Interviewer: What chemical problem does this site on the plasmid maintenance system killer protein pose for a nanobody?

Designer: It spans strand, helix and loop, mixing oily side chains with polar and charged ones. A binder must cover the former without leaving the latter buried and unpaired. All structures and outcomes here are computed predictions, not measurements.

Interviewer: The target sequence is: MQLKFVTNYLYLLFTDPYFQDKQIGIKATGAYRLIVNYLLSVHRISDLYQASFLNLSQCNDGSGHYSITVNSKCNLIIQIENEQIVLHRLDLQDHQK

The starting nanobody, numbered sequentially rather than by an antibody scheme, is: EVQLVESGGGLVQPGGSLTLSCAASGSDFPIVPMAWYRQAPGKKRELVAGISINGGTRYMDSVKGRFTISRDNAKNSVYLQMNSLRAEDTAVYYCAAVPLINPDELEVKMYWGQGTLVTVSS

The predicted pose of the binder on its target:
């Protein structure tokens, strides 16, 4: 699938092995990169819905976006389009959990 | 359009070595992140090794210490040196590149080579 990174941060986090974000840490960065590599390898959107390890779920904010679990503290917010996946941001999970 | 051509696959005995090569061709191919993937029969295609534009490398755990990815930007080429080969390394190996297709929009697409077969068999 074609991907679009909404921010330079998301792009560098994927492409630069030395780029780090202290807030999310090394483990979340590694998981993010694996998820992005998987999304790039997907041939059909239907396969995305069947990949249980993503924990793909629709966001409850009316945006029509989806959430992918990166780790216990971090989600990747995406938009699914006909010919591409748009990577919007990483969200820290709600501390009220 | 980007074309990736792998070479260097073949039949090798366990403990042997192979070097895979991948040449990128096409007009004005930029320096981009490149990687080797592999797909064994009945399994998903998996990342084996990646190399950034700055030369930084990543490896899957099972190949760490045995495989080495490298690049030659002047030749638009990436290499995978495979040592201490095992039966579980048997797969079709794919070169991949992830160029920006629209730098203003940060749009990327993965380009794949045709694959080269590596068979590790006694």
């Amino acid at each position: 699938m074609q991907l679009k990174f909404v921010t330079n941060y998301l792009y560098l986090l994927f492409t630069d092995p030395y780029f780090q974000d202290k807030q999310i840490g090394i483990k979340a960065t590694g998981a993010y990169r694996l998820i992005v590599n998987y999304l790039l390898s997907v041939h059909r959107i239907s396969d995305l819905y069947q990949a249980s390890f993503l924990n793909l779920s629709q966001c409850n904010d009316g945006s029509g976006h989806y959430s992918i679990t990166v780790n216990s503290k971090c989600n990747l917010i995406i938009q699914i389009e006909n010919e591409q996946i748009v990577l919007h941001r990483l969200d820290l999970q709600d501390h009220q959990k | 359009e980007v074309q990736l051509v792998e070479s260097g696959g073949g039949l090798v005995q366990p403990g042997g070595s192979l070097t895979l090569s991948c040449a990128a061709s096409g007009s004005d191919f930029p320096i981009v992140p490149m990687a080797w993937y592999r797909q064994a029969p009945g399994k998903k295609r998996e990342l084996v090794a990646g190399i950034s534009i700055n030369g930084g490398t990543r490896y899957m755990d099972s190949v760490k210490g045995r495989f080495t990815i490298s690049r030659d930007n002047a030749k638009n080429s990436v290499y995978l040196q495979m040592n201490s080969l095992r039966a579980e390394d048997t797969a079709v190996y794919y070169c991949a590149a992830v160029p920006l297709i629209n730098p203003d929009e940060l749009e990327v697409k993965m380009y794949w080579g045709q694959g080269t077969l590596v068979t590790v068999s006694s």

Would a candidate with isoleucine in place of Glu107, in CDR3, outcompete it for the target?

Designer: Glu107 has no assignable contacts, since the starting design has no reliable placement. Yes, the candidate is predicted to win, and becomes the baseline. Ile107 rests against target Gln2 and Lys4. Its branched side chain favors an extended backbone, which may suit this target strand.

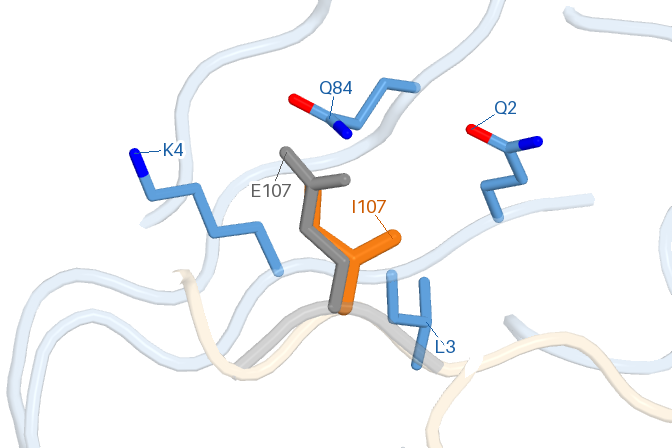
Isoleucine (orange) in place of Glu107 (gray), with target Gln2, Leu3, Lys4 and Gln84 (blue). Here and below, any dashes link polar atoms that lie close in one sampled model; the text follows the consensus of the predictions, so the two can differ.

Interviewer: Assume serine in place of Pro30 and isoleucine in place of Pro33 in CDR1, plus glutamine in place of Lys109 and arginine in place of Met110 in CDR3. Is binding predicted to drop?

Designer: Pro30 has no steady contact, while Pro33, Lys109 and Met110 touch target Thr15, Gln2 and Leu40, respectively. No, it's predicted to rise sharply, and all four changes carry forward. Those contacts persist, Ile33 adds target Phe14, and Gln109 hydrogen-bonds to Gln2. Arg110 hydrogen-bonds to target Asn37, including its backbone, while Ser30 stays unengaged. Extra packing and polar pairing probably help, but no single change can take the credit.

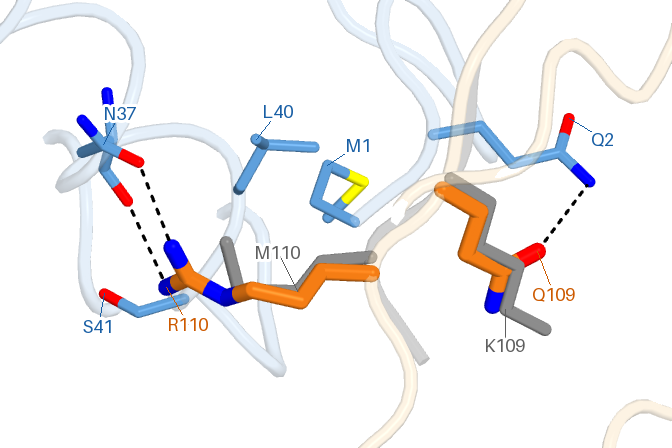
Arginine in place of Met110 and glutamine in place of Lys109, with target Gln2, Asn37 and Leu40.

Interviewer: How does serine in place of Phe29, in CDR1, fare against that baseline?

Designer: Phe29 has no lasting contact with the target. The candidate is predicted to fare about equally, so the baseline stands. Serine finds no partner either, suggesting that the interface doesn't depend on this ring.

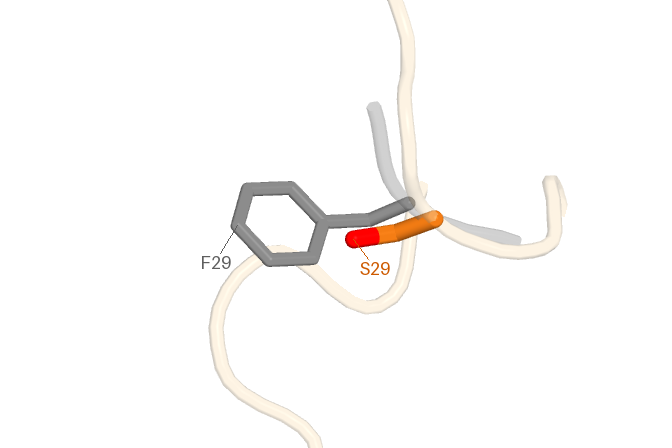
Serine in place of Phe29, with no target residue near enough to draw.

Interviewer: Is alanine in place of Pro99, in CDR3, better, worse or the same for binding?

Designer: Pro99 makes no consistent target contact. The prediction is better, and Ala99 joins the baseline. Alanine makes none either, so contacts don't explain the gain. Removing proline's backbone constraint might let the loop settle more comfortably.

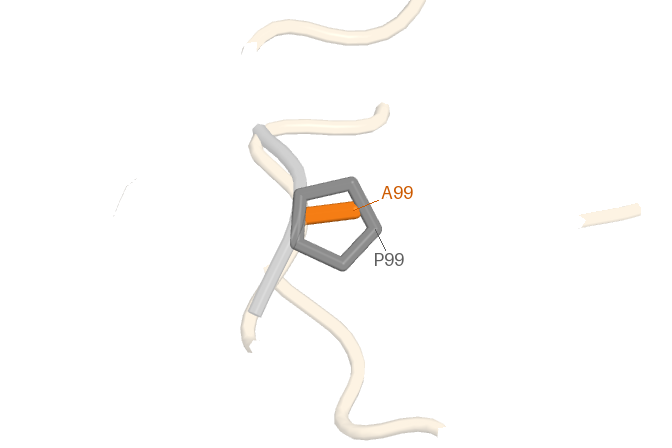
Alanine in place of Pro99, with no target residue within drawing distance.

Interviewer: With asparagine in place of Ile101, in CDR3, is binding tightened or loosened?

Designer: Ile101 lies against target Gln2. Loosened, by the look of the prediction, so isoleucine stays. Asparagine only grazes Gln2, and the salt bridge between binder Glu105 and target Lys4 disappears. A polar residue here may unsettle the neighboring stretch of loop.

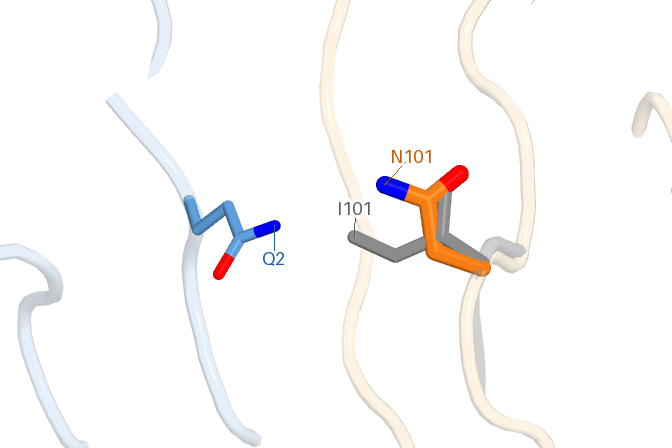
Asparagine in place of Ile101, with target Gln2.

Interviewer: Does valine in place of Ile101, at that same Gln2 contact, make a stronger binder or a weaker one?

Designer: Neither; it's predicted to bind equivalently, and the baseline holds. Valine also just brushes Gln2, so that reduced contact is unlikely to explain asparagine's result. Nonpolar character may matter more here than reach.

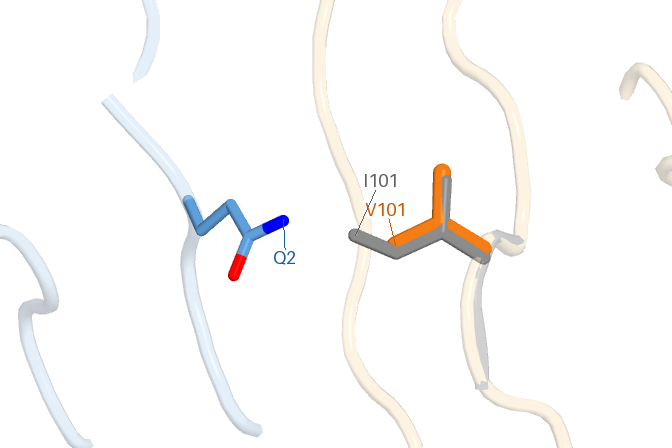
Valine in place of Ile101, with target Gln2.

Interviewer: Would isoleucine in place of Val108, in CDR3, outcompete the baseline?

Designer: Val108 forms a backbone-to-backbone hydrogen bond with target Leu3 and leans on target Phe5. Plausibly not; they look evenly matched as modelled, so valine remains. Isoleucine preserves both interactions and adds packing against target Leu3, Phe14 and Leu40. Those additions bring no evident gain, perhaps because valine already fills the space adequately.

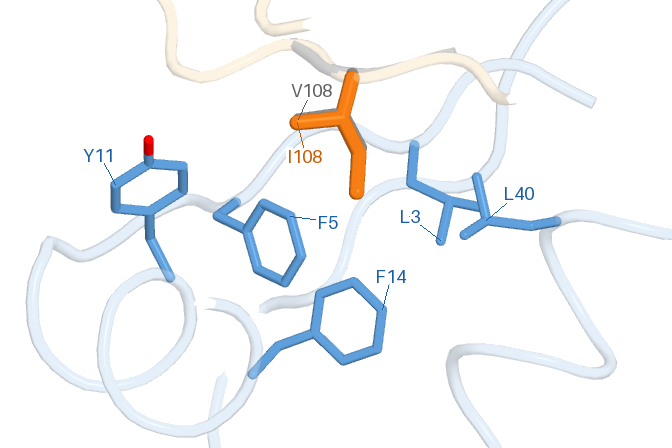
Isoleucine in place of Val108, with target Leu3, Phe5, Tyr11, Phe14 and Leu40.

Interviewer: Assume arginine in place of Ile53, in CDR2. Is binding predicted to drop?

Designer: Ile53 has no regular partner on the target. No, it's predicted to stay level, and the change isn't kept. Arginine gains no partner, which probably explains why such different chemistry matters so little.

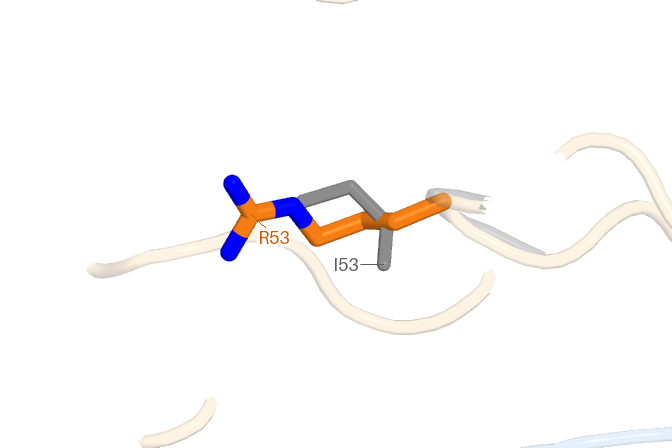
Arginine in place of Ile53, with no target residue close enough to show.

Interviewer: How does tryptophan in place of Val108 fare?

Designer: This is the valine that pairs with target Leu3's backbone and touches Phe5. The candidate fares far worse in the prediction and is set aside. The nanobody can no longer be placed reliably, so there are no new contacts to read. A space that accepts valine or isoleucine is probably too tight for tryptophan's double ring, which could force the backbones apart.

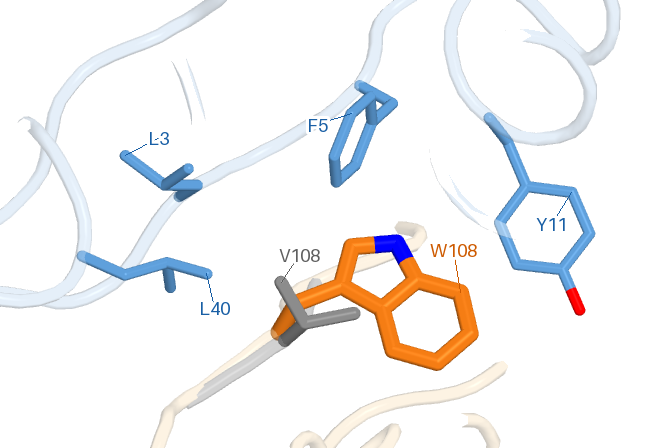
Tryptophan in place of Val108, with target Leu3, Phe5, Tyr11 and Leu40.

Interviewer: Take threonine in place of Asp28 in CDR1, with glutamate in place of Ile107, tyrosine in place of Gln109 and methionine in place of Arg110. Better, worse or the same?

Designer: Asp28 has no steady contact. Ile107 touches target Gln2 and Lys4, Gln109 hydrogen-bonds to Gln2, and Arg110 bonds to target Asn37 while lying against Leu40 and Ser41. Predicted binding is worse, so none is kept.

Glu107 hydrogen-bonds to Gln2 and still touches Lys4, Tyr109 meets Gln2 without a hydrogen bond, and Met110 retains only Leu40. Binder Arg58, Val108 and Trp112 gain packing against target Arg33, Leu3 and Ser41, respectively. Losing Ile107 and the Asn37 bonds may outweigh that, though the changes can't be separated.

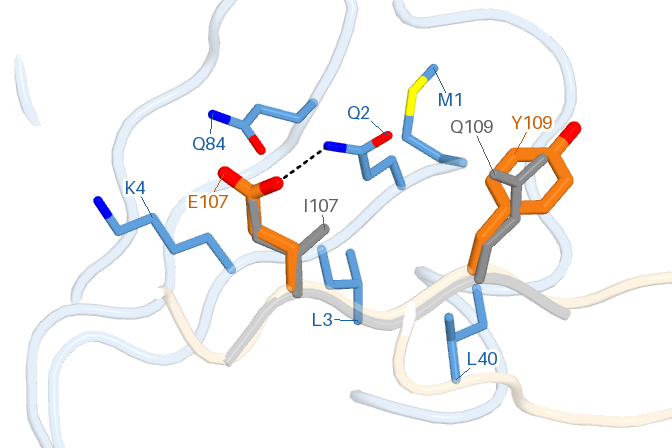
Glutamate in place of Ile107 and tyrosine in place of Gln109, with target Gln2, Lys4 and Leu40.

Interviewer: With tyrosine in place of Val32 and leucine in place of Ile33 in CDR1, plus tryptophan in place of Ile107 and leucine in place of Val108, is binding tightened or loosened?

Designer: Val32 and Ile33 touch target Thr15 and Phe14, respectively, while Ile107 and Val108 line the target strand from Gln2 to Phe5. Greatly loosened, the prediction suggests, so the baseline stays. No dependable arrangement emerges. All four original side chains branch next to the backbone and none of the replacements does, so altered shape and added bulk may spoil the fit together.

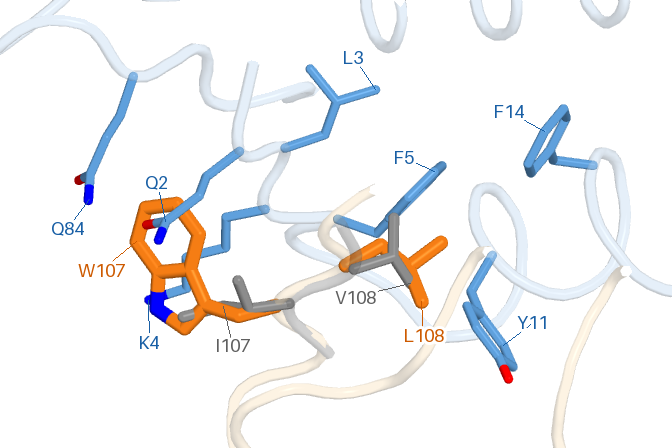
Leucine in place of Val108 and tryptophan in place of Ile107, with target Gln2, Leu3, Lys4 and Phe5.

Interviewer: Consider proline in place of Ser30, again with glutamate in place of Ile107, tyrosine in place of Gln109 and methionine in place of Arg110. A stronger binder or a weaker one?

Designer: Ser30 is unengaged, while the other three cover target Gln2, Lys4, Asn37, Leu40 and Ser41. A weaker one, as computed, and it isn't adopted. Glu107 touches only Lys4, Tyr109 meets target Met1 and Gln2, and Met110 keeps only Leu40. Binder Val108 and Trp112 again pick up target Leu3 and Ser41. Two losing candidates share these three CDR3 changes, which implicates the trio without singling out a member.

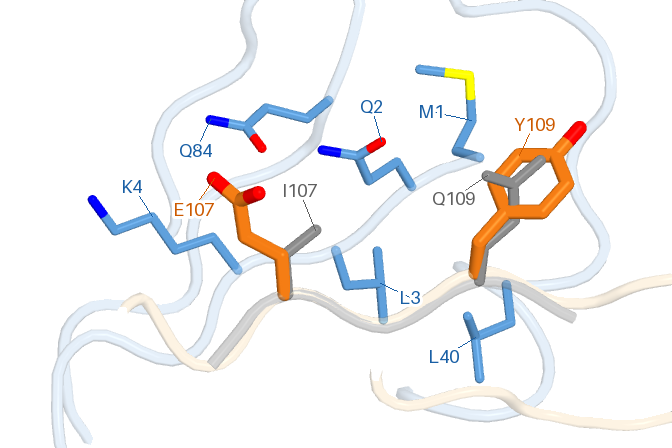
Glutamate in place of Ile107 and tyrosine in place of Gln109, with target Met1, Gln2 and Lys4.

Interviewer: Would lysine in place of Gln109, alone, outcompete the baseline?

Designer: Gln109 both touches and hydrogen-bonds to target Gln2. Plausibly not; the predictions are evenly matched, and glutamine stays. Lysine merely skims target Gln2 and Leu40, so the hydrogen bond seems dispensable. The earlier large gain probably owes more to the changes that accompany Gln109.

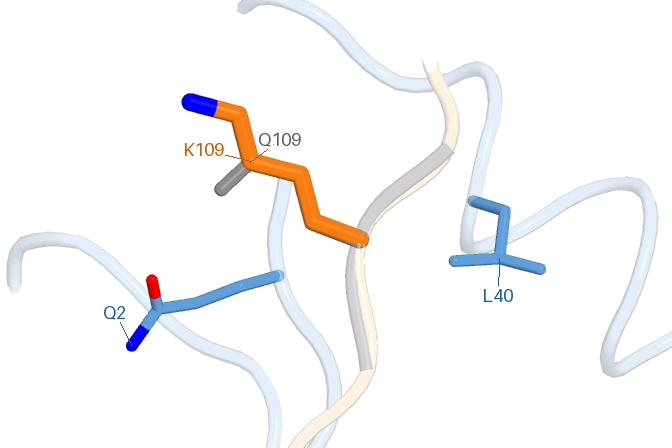
Lysine in place of Gln109, with target Gln2 and Leu40.

Interviewer: Assume tryptophan in place of Asn54 in CDR2, with phenylalanine in place of Glu105, tyrosine in place of Ile107 and valine in place of Arg110. Is binding predicted to drop?

Designer: Asn54 hydrogen-bonds to target Asp16 and touches Tyr18. Glu105 makes the salt bridge to target Lys4, Ile107 covers Gln2 and Lys4, and Arg110 bonds to target Asn37. Yes, it's predicted to drop steeply, and nothing carries forward. The nanobody has no trustworthy placement. Removing three polar partners while adding three aromatic side chains probably costs both pairing and fit, though the blame can't be divided.

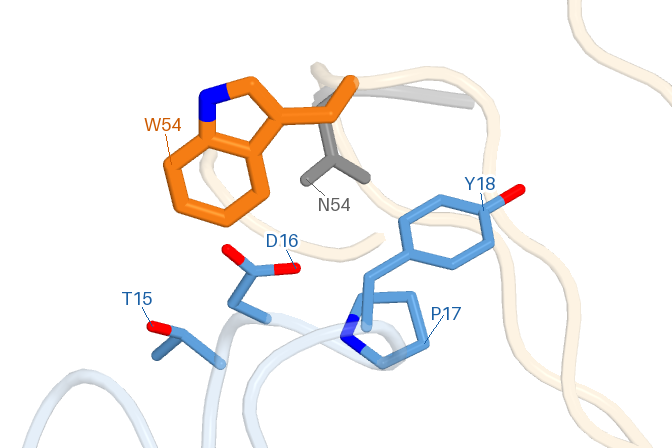
Tryptophan in place of Asn54, with target Thr15, Asp16, Pro17 and Tyr18.

Interviewer: How does isoleucine in place of Val32 fare against the baseline?

Designer: Val32 sits against Thr15 on a target helix. The candidate is predicted to fare worse, so valine is retained. Isoleucine keeps Thr15 and also reaches target Tyr11, so contacts alone don't explain the loss. Its extra carbon may crowd the helix.

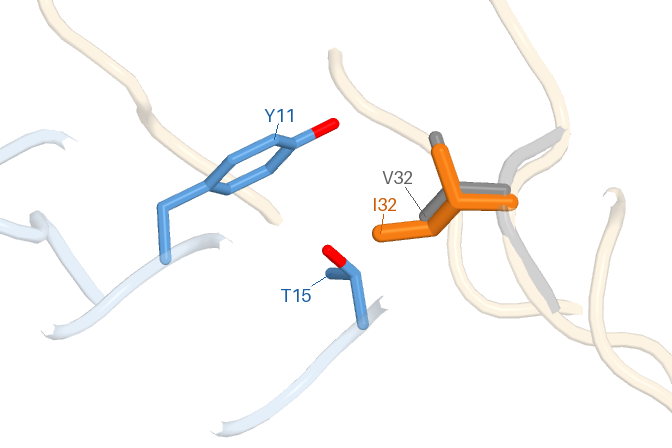
Isoleucine in place of Val32, with target Tyr11 and Thr15.

Interviewer: Is glutamate in place of Gln109, the hydrogen-bond partner of target Gln2, better, worse or the same?

Designer: About the same in predicted binding, so the baseline is unchanged. Glutamate lies against Gln2 without the hydrogen bond. With neutral, positive and negative side chains faring alike, charge here seems unimportant.

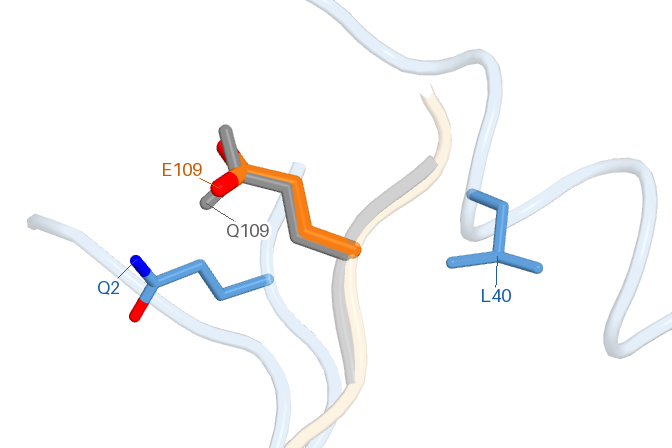
Glutamate in place of Gln109, with target Gln2 and Leu40.

Interviewer: Which design comes out best overall?

Designer: The one carrying Ser30, Ile33, Ala99, Ile107, Gln109 and Arg110. Its interface is confidently modelled, and it is predicted to bind far better than the start. Its sequence is: EVQLVESGGGLVQPGGSLTLSCAASGSDFSIVIMAWYRQAPGKKRELVAGISINGGTRYMDSVKGRFTISRDNAKNSVYLQMNSLRAEDTAVYYCAAVALINPDELIVQRYWGQGTLVTVSS

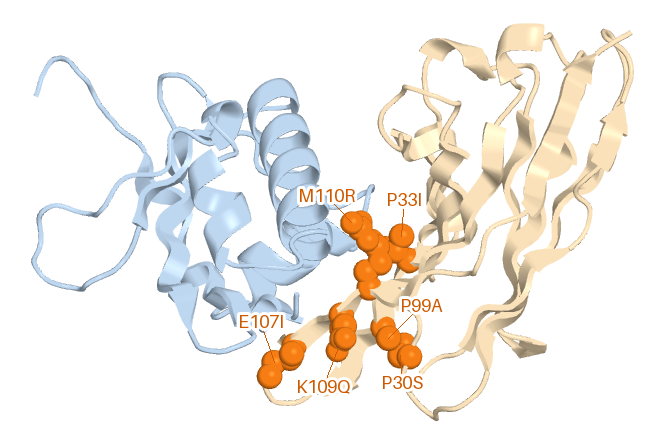
The whole final complex, with the target pale blue, the binder pale orange and side chains that differ from the start as orange spheres.

Interviewer: What does this target want from a binder?

Designer: The predictions favor a CDR3 that runs along the target strand, with binder Leu106 and Val108 bonding to the backbones of target Phe5 and Leu3. They favor isoleucine over glutamate at binder position 107, valine or isoleucine at 101 and 108, and alanine over proline at 99. Against the target helices, the preferred design sets nonpolar Val32, Ile33, Val98 and Leu100.

Around that packing it keeps polar partners: Glu105 for target Lys4, Arg110 for target Asn37 and Asn54 for target Asp16, although none is tested alone. Binder positions 29, 53 and 109 look tolerant. The predictions argue against tryptophan at 108, asparagine at 101, even the small step up to isoleucine at 32, and replacing the polar partners wholesale with hydrophobic residues.